Scientist: The target is a PDZ domain-containing protein from Actinomadura: MIAMSTMKAPTTHGRIAAKYHNDWGKGPRVMSVEQGSKTAKSGLMVDDIIMKIDGKPCKTKAEMDAALADKRAGNPVSVVVDRDGRNTAFNVTLDPA

The starting antibody Fv, numbered sequentially along its heavy (HC) and light (LC) chains, is: VH: QVQLVQSGGGVVQPGRSLKLSCLASGYSVTDYNSNWVKQRPGRGLEWIGRIFHDGSYTHYNQDFKDRFTISRDKSKNTLYLQMNSLRPEDTAVYYCARSEDGALADWGQGTLVTVSS VL: DIQMTQSPSTLSASVGDRVTITCKASENIVVFLSWYQQKPGKAPKLLIYGASKLQTGVPSRFSGSGSGTDFTLTISSLQPDDFATYYCGQTFSNPRTFGQGTKVEVK

Co-folded model of the target and the binder:
Amino acid sequence: MIAMSTMKAPTTHGRIAAKYHNDWGKGPRVMSVEQGSKTAKSGLMVDDIIMKIDGKPCKTKAEMDAALADKRAGNPVSVVVDRDGRNTAFNVTLDPA
Amino acid sequence: QVQLVQSGGGVVQPGRSLKLSCLASGYSVTDYNSNWVKQRPGRGLEWIGRIFHDGSYTHYNQDFKDRFTISRDKSKNTLYLQMNSLRPEDTAVYYCARSEDGALADWGQGTLVTVSS
Amino acid sequence: DIQMTQSPSTLSASVGDRVTITCKASENIVVFLSWYQQKPGKAPKLLIYGASKLQTGVPSRFSGSGSGTDFTLTISSLQPDDFATYYCGQTFSNPRTFGQGTKVEVK
């Protein structure tokens, strides 16, 4: 089956490799970032509060998950965080879910 | 011009409490995260914790969480460190500092606390 | 907690020398490393953040480099004002932690 031998396996869904806390209806607050992850290398810091992903506001972990639903491992996403009281924008390369 | 002016230190006996103050000017404490840092004589720096600019959270170094409380008064633009059940090892200079880009960008002048019988 | 280890603990130097201080993190902190200068009786002063970014008002003879676990602060030509103690600090995770300090003193 030559067609099957040339088919790429689907990549896994992408995620931002961090743990979050979200008690207030504010965006998810980064509690930790996974060591050695693409997320860490992309510049996400502990205590960042996620505000937007690809321009979509994120008030909860569920909204963040929804913004990433169609993304695959290795895809970039634009993230805006509240970092120490200032909006900070950067790209995150997603890790495998 | 960013400035942090500290007060409230002194000599106290073990087991007592003390509240340190840090008056911010040139910015609002509601616009930047604020930190407290301890430095014992001849020793390095030790992070106590931070209070988030929007009032949503205060994070403590576990070594201090049970005895120290960080708070603020927005109307006075002032940060506080409440220190309870003081021990001789709490003898140190205490700094408040404003966070910017993850770093401690601006520091108060420090307040000496001496815990001694 | 991420342990930060500086070397050397003390460094004797003359004005005009190139001074190099190293900082090692016990875990990969990417570039989330700051350098601070402290003179006796004074608060620390931020010099470098993000491993290599020079803070506003800091002389260009100061530079930082490194990523991952190994970081370096360099003073290209030591000036009289640079005799001080230097600390690295990581901003990757909580609790924030600092190196034990490197005292740069006159030879």
């Amino acid at each position: 089956m030559i067609a099957m031998s040339t088919m790429k396996a689907p990549t896994t869904h992408g995620r931002i490799a961090a743990k979050y806390h979200n008690d207030w209806g504010k965006g998810p607050r980064v509690m930790s970032v996974e060591q050695g992850s693409k997320t860490a290398k992309s510049g996400l810091m502990v205590d960042d509060i996620i505000m937007k992903i690809d321009g979509k506001p994120c008030k909860t972990k569920a909204e963040m998950d929804a913004a990433l639903a169609d993304k695959r491992a290795g895809n970039p996403v634009s993230v805006v965080v509240d970092r120490d009281g200032r909006n900070t924008a950067f790209n995150v390369t997603l890790d495998p879910a | 011009q960013v400035q942090l002016v500290q007060s409230g230190g002194g000599v106290v006996q073990p087991g007592r409490s003390l509240k340190l103050s840090c008056l911010a000017s040139g910015y609002s404490v509601t616009d930047y995260n604020s930190n407290w840092v301890k430095q014992r004589p001849g020793r390095g720096l030790e992070w106590i914790g931070r209070i988030f600019h929007d009032g949503s959270y205060t994070h403590y170094n576990q070594d201090f969480k049970d005895r120290f409380t960080i708070s603020r008064d927005k109307s006075k633009n002032t940060l506080y460190l409440q220190m309870n059940s003081l021990r001789p090892e709490d003898t140190a200079v205490y700094y408040c500092a404003r966070s910017e880009d993850g770093a401690l960008a601006d520091w108060g002048q420090g307040t000496l606390v001496t815990v001694s019988s | 907690d991420i342990q930060m280890t500086q070397s050397p603990s003390t460094l004797s130097a003359s004005v005009g020398d190139r001074v190099t201080i190293t900082c090692k993190a016990s875990e990969n902190i990417v570039v989330f490393l700051s350098w601070y200068q402290q003179k006796p009786g004074k608060a620390p002063k931020l010099l470098i953040y993000g491993a290599s970014k020079l803070q506003t008002g800091v002389p260009s003879r100061f530079s930082g480099s490194g990523s991952g676990t190994d970081f370096t602060l360099t003073i290209s030509s030591l000036q009289p004002d640079d005799f001080a103690t230097y600390y690295c600090g990581q901003t990757f995770s909580n609790p924030r932690t600092f190196g034990q300090g490197t005292k740069v003193e006159v030879k």

Colleague: All the structures and effects on binding here are computed predictions, not laboratory measurements.

Scientist: If we introduce HC Ser99→Lys, should we expect the binder to improve?

Colleague: No, expect a large decline. HC Ser99, in CDR-H3, rests against target Asp84. Lysine might seem a natural partner for that acid, but the mutant has no reliable predicted pose. Perhaps the long side chain lacks room.

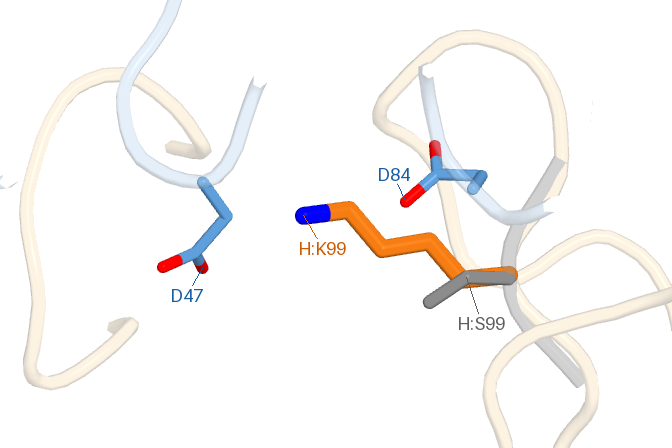
HC Ser99→Lys, with the old side chain gray, the new one orange, and target Asp47 and Asp84 blue. Dashes in these pictures mark polar contacts in a single prediction; a bond that most other predictions lack is treated as absent in the text.

Scientist: Does the HC Asp31→Tyr mutant retain less affinity than the starting design?

Colleague: Yes, it is predicted to retain far less. This CDR-H1 aspartate only grazes target Asp84, Gly85 and Arg86, and tyrosine grazes just Asp84 and Gly85. Contacts shift elsewhere: LC Arg96 gains a salt bridge to target Asp47, while target Asp84 loses its salt bridge with HC Arg50 and its packing with HC Asn33. The ring may unsettle its neighbours, though these mixed changes give no clear cause.

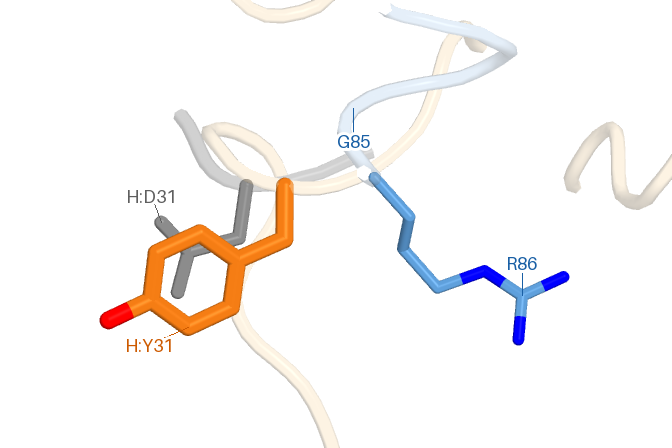
HC Asp31→Tyr beside target Gly85 and Arg86.

Scientist: Does binding get worse or better with HC Asn33→Ile, HC Asp54→Ile and LC Phe32→Tyr?

Colleague: Much worse, according to the prediction. Originally, HC Asn33 hydrogen-bonds to target Asp84, HC Asp54 forms a salt bridge with target Lys26, and LC Phe32 lies against target Gly43 and Met45. The mutant cannot be placed with confidence. Isoleucine cannot make those polar interactions, but no single mutation can be blamed.

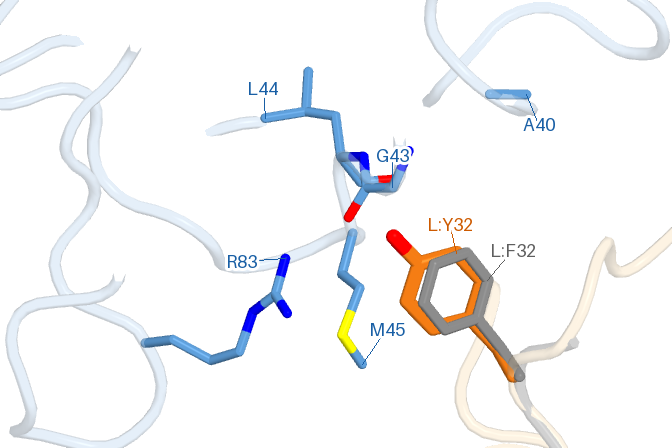
LC Phe32→Tyr laid onto the earlier design's pose, near target Gly43, Met45 and Arg83.

Scientist: Relative to the best design so far, would HC Tyr32→His raise or lower binding?

Colleague: Neither; predicted binding is about the same, so tyrosine stays. In CDR-H1, it hydrogen-bonds to and leans on target Arg86, whereas histidine only brushes target Asp84. HC Glu100 picks up a salt bridge to target Arg86, which may compensate.

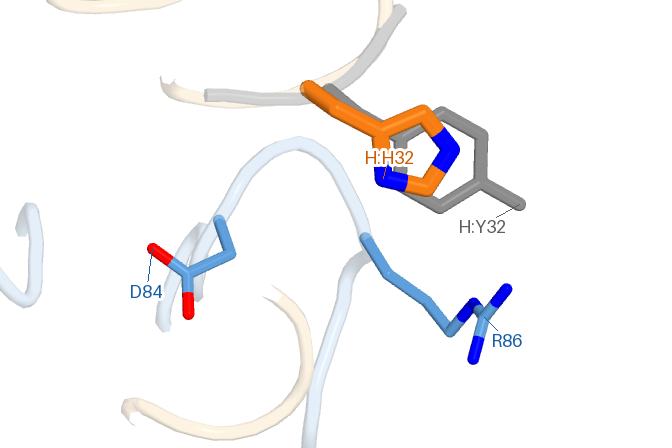
HC Tyr32→His with target Asp84 and Arg86.

Scientist: Do HC Phe52→Met, HC Tyr57→Leu and LC Arg96→Lys render the binder less effective?

Colleague: Yes, it is predicted to be far less effective. In CDR-H2, HC Phe52 spans target Arg29, Asp47 and Ile49, while methionine reaches only Ile49. HC Leu57 keeps the tyrosine's contact with target Arg29. LC Lys96 turns a faint contact with target Asp47 into a salt bridge, but HC Arg50 and HC Asp54 lose theirs with target Asp84 and Lys26, respectively. Reduced aromatic packing may contribute, though the mutations' effects cannot be separated.

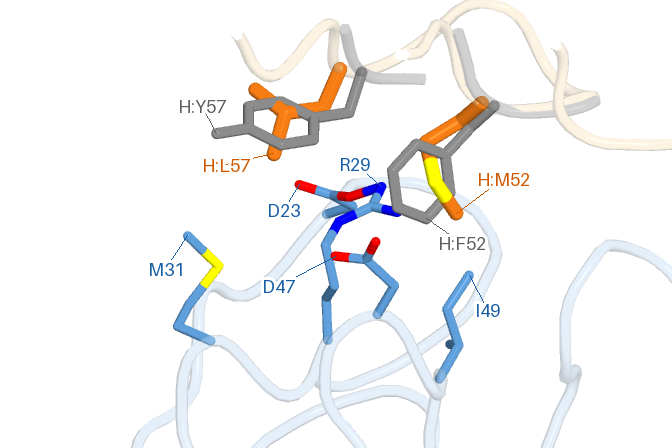
HC Phe52→Met and HC Tyr57→Leu near target Arg29, Met31, Asp47 and Ile49.

Scientist: If we introduce HC Ser99→Gly, LC Phe32→Leu and LC Asn94→Glu, should we expect improvement?

Colleague: No, expect a steep decline. No dependable pose emerges, so the reasons are inferred. Glycine removes the side chain touching target Asp84, and leucine offers less surface to target Gly43 and Met45. Glutamate brings a negative charge to where LC Asn94 hydrogen-bonds with target Asp47, itself negative.

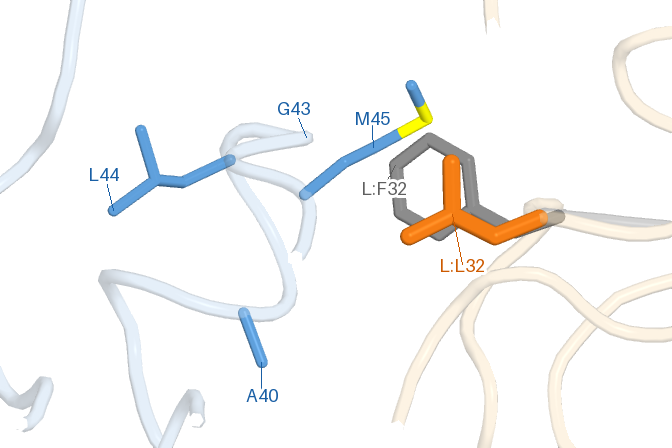
LC Phe32→Leu with target Ala40, Gly43, Leu44 and Met45.

Scientist: Does the LC Asn94→Leu mutant retain less affinity than the best design so far?

Colleague: Yes, its predicted affinity is far lower. This CDR-L3 asparagine sits against target Val46 as well as bonding to target Asp47. Leucine is similar in size but cannot form that hydrogen bond, a plausible cause, although the mutant's placement is uncertain.

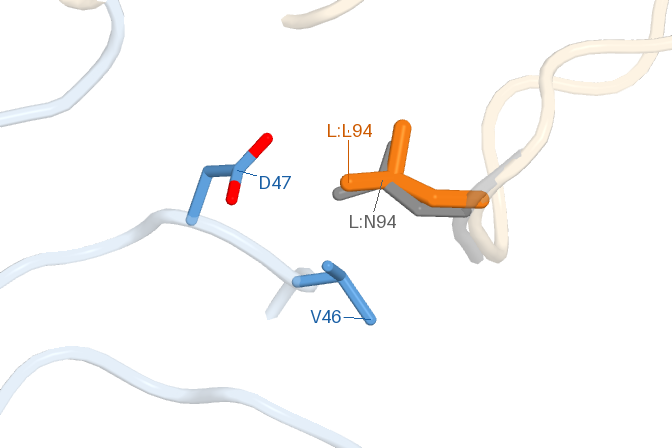
LC Asn94→Leu beside target Val46 and Asp47.

Scientist: Does binding get worse or better with LC Asn94→Phe?

Colleague: It is predicted to get much worse, again without a trustworthy pose. A ring could in principle cover target Val46, but like leucine it offers target Asp47 no hydrogen bond. Both mutants suggest that hydrophobic surface cannot replace the amide here.

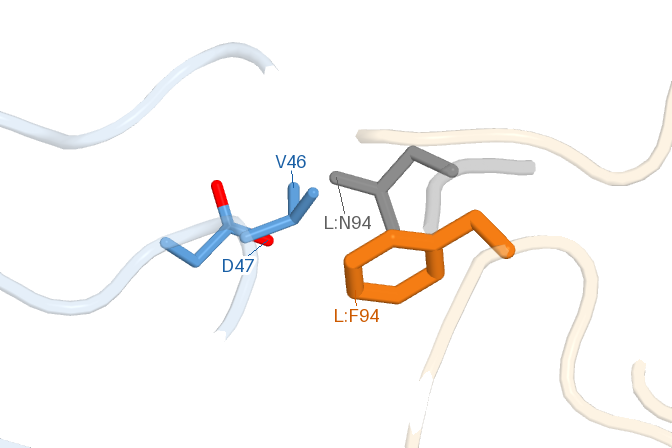
LC Asn94→Phe beside target Val46 and Asp47.

Scientist: Would HC Ala103→Ser be expected to raise or lower binding?

Colleague: Raise it, by the prediction, and this mutant becomes the best design so far. Neither residue at this CDR-H3 position makes steady contact with the target, so contacts do not explain the gain. The hydroxyl might influence the loop's shape.

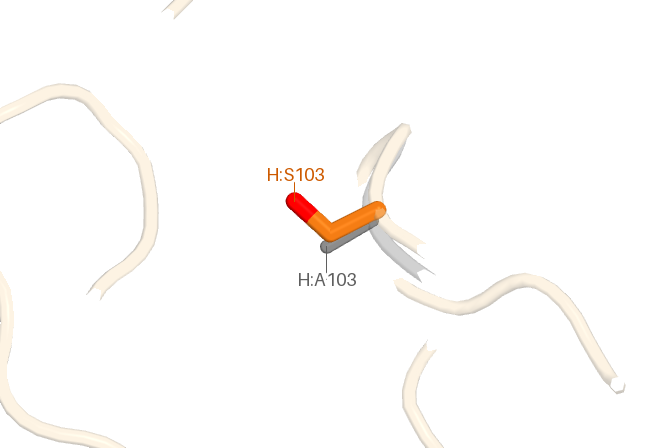
HC Ala103→Ser, with no target residue close enough to be drawn.

Scientist: On that background, does LC Phe32→Arg render the binder less effective?

Colleague: No, it is predicted to be more effective, and the mutation is kept. In CDR-L1, arginine preserves the packing against target Gly43 and Met45 and adds hydrogen bonds to the backbone of target Ala40 and Gly43. Its long stem seems to stand in for the ring while its tip reaches carbonyl oxygens. Elsewhere, HC Ser56 gains a hydrogen bond to target Arg29 and HC Tyr57 meets target His21, though HC Phe52 leaves target Ile49.

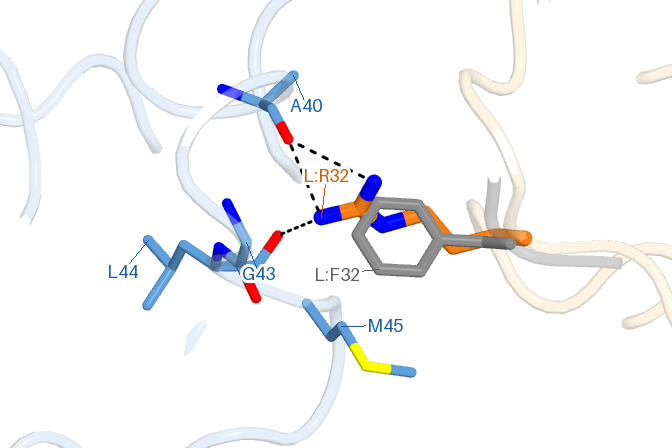
LC Phe32→Arg with target Ala40, Gly43, Leu44 and Met45.

Scientist: If we add HC Asp101→Gln, should we expect the binder to improve?

Colleague: No, expect no meaningful change, and aspartate stays. Either residue hydrogen-bonds to target Asp84 through its own backbone, which may be why this CDR-H3 side chain matters little. LC Asn28 loses its backbone bond to target Gln35, at no evident cost.

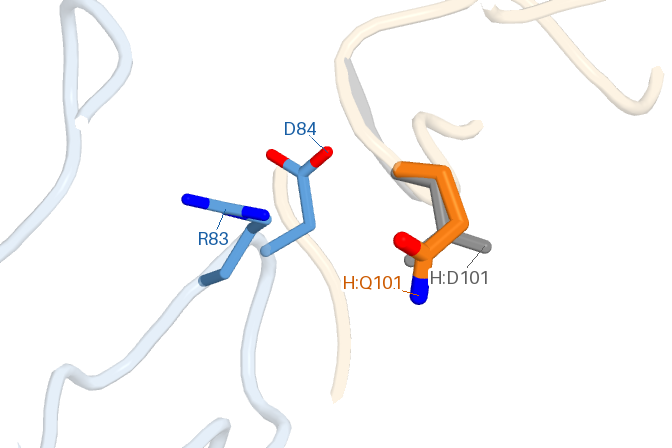
HC Asp101→Gln near target Arg83 and Asp84.

Scientist: Does the mutant with HC Tyr32→His, HC Gly55→Asn and HC Ser99→Ala retain less affinity than the best design so far?

Colleague: No, it is predicted to hold more, and all three carry forward. HC Gly55, in CDR-H2, has no steady contact, whereas asparagine hydrogen-bonds to target Asp23 and Arg29 and rests on target Gly25. An amide both donates and accepts hydrogen bonds, which suits an acid beside a base. HC His32 trades target Arg86 for a bond to the backbone of target Asp84, and HC Ala99 touches that aspartate as serine does.

Meanwhile, HC Arg50 loses its salt bridge to target Asp84, and HC Ser56 its bond to target Arg29. The asparagine is a tempting explanation, since the histidine alone is neutral in the starting design, but the credit belongs to the combination.

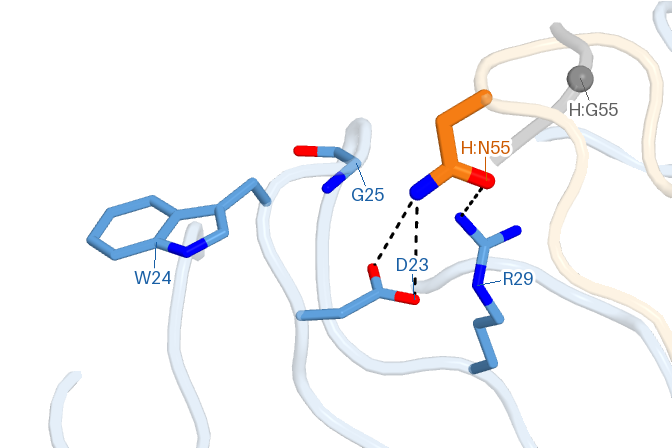
HC Gly55→Asn with target Asp23, Trp24, Gly25 and Arg29.

Scientist: Does binding get worse or better with HC Arg50→Lys, HC Asp101→Glu and LC Ser93→Val?

Colleague: Neither, as modelled, so these are not kept. HC Lys50 retains the salt bridge to target Asp47 and also pairs with target Asp84. HC Glu101 keeps the backbone bond and adds a salt bridge to target Arg86, while LC Val93, like serine, only skims target Val46. However, LC Arg32 loses hydrogen bonds to the backbone of target Ala40 and Leu44, so gains and losses may cancel.

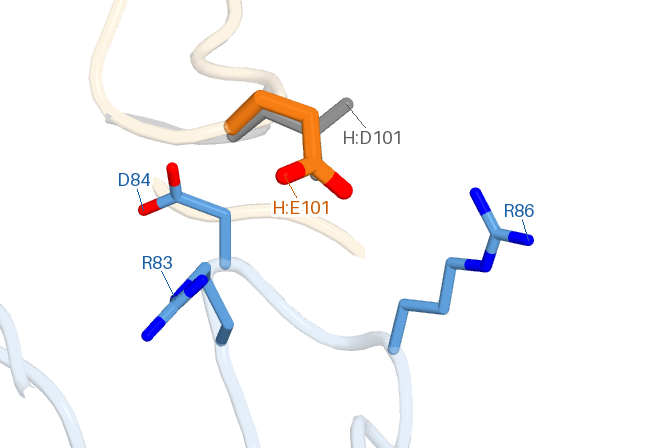
HC Asp101→Glu near target Arg83, Asp84 and Arg86.

Scientist: Would HC Phe52→Leu, HC Asp101→Thr and LC Thr91→Ile be expected to raise or lower binding?

Colleague: Lower it sharply, with no convincing pose predicted. Leucine may not match the ring's reach across target Arg29, Asp47 and Ile49. Isoleucine adds bulk where LC Thr91 lightly meets target Met45 and Val46, and branched HC Thr101 could distort the backbone that bonds to target Asp84. Any of these could contribute.

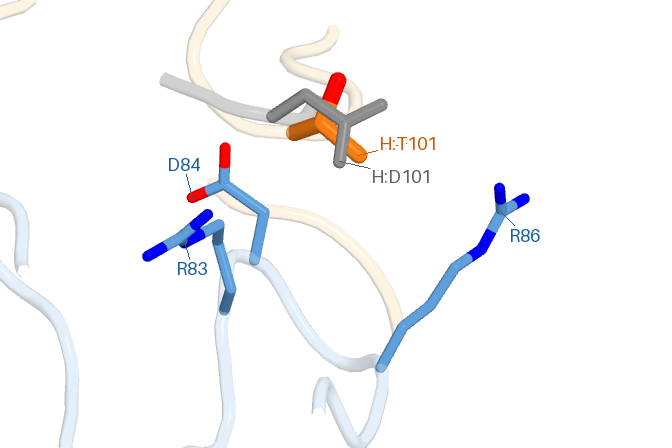
HC Asp101→Thr near target Arg83, Asp84 and Arg86.

Scientist: Do HC Phe52→Asn, HC Ala99→Ser and LC Asn94→Leu render the binder less effective?

Colleague: Yes, it is predicted to be far less effective, and its placement is unresolved. HC Ser99 merely restores the original neighbour of target Asp84, but HC Asn52 removes the broad ring, and LC Leu94 cannot hydrogen-bond to target Asp47. That leucine is very costly alone in the starting design, so it might suffice here.

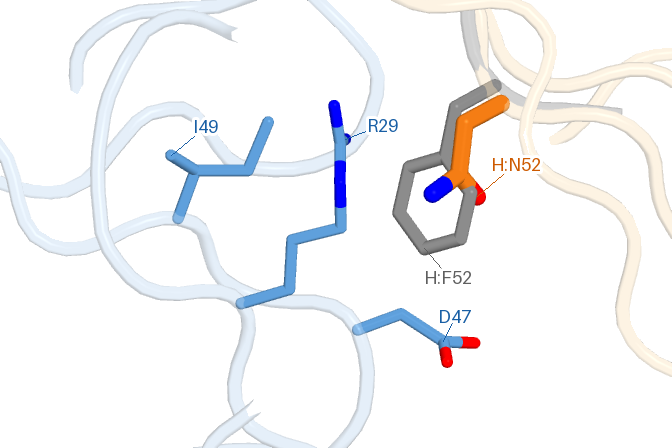
HC Phe52→Asn laid onto the earlier design's pose, with target Arg29, Asp47 and Ile49.

Scientist: Which design is best overall?

Colleague: The one with HC Tyr32→His, HC Gly55→Asn, HC Ser99→Ala, HC Ala103→Ser and LC Phe32→Arg. Its interface is confidently modelled, and it is predicted to bind far better than the start. Its sequence is: VH: QVQLVQSGGGVVQPGRSLKLSCLASGYSVTDHNSNWVKQRPGRGLEWIGRIFHDNSYTHYNQDFKDRFTISRDKSKNTLYLQMNSLRPEDTAVYYCARAEDGSLADWGQGTLVTVSS VL: DIQMTQSPSTLSASVGDRVTITCKASENIVVRLSWYQQKPGKAPKLLIYGASKLQTGVPSRFSGSGSGTDFTLTISSLQPDDFATYYCGQTFSNPRTFGQGTKVEVK

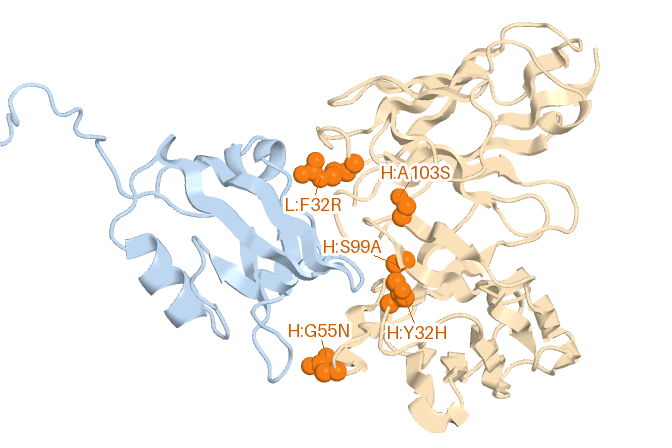
The whole final complex, with the target pale blue, the binder pale orange, and side chains that differ from the start as orange spheres.

Scientist: What does this target want from a binder?

Colleague: The predictions favor polar partners for its acids. Target Asp47 pairs with HC Arg50, LC Arg96 and LC Asn94, while target Asp84 takes hydrogen bonds from HC His32, HC Asn33 and the CDR-H3 backbone, with a small residue at HC 99 alongside. Around target Arg29, the favored design has aromatic rings at HC 52 and HC 57 and an amide at HC 55, though that evidence comes from combined mutations. Arginine at LC 32, reaching the target backbone, and serine at HC 103, without steady contact, each improve predicted binding as single mutations.

The predictions argue against lysine at HC 99, tyrosine at HC 31 and hydrophobic residues at LC 94, and extra salt bridges do not guarantee a gain. They favor keeping the existing packing while adding hydrogen bonds around it.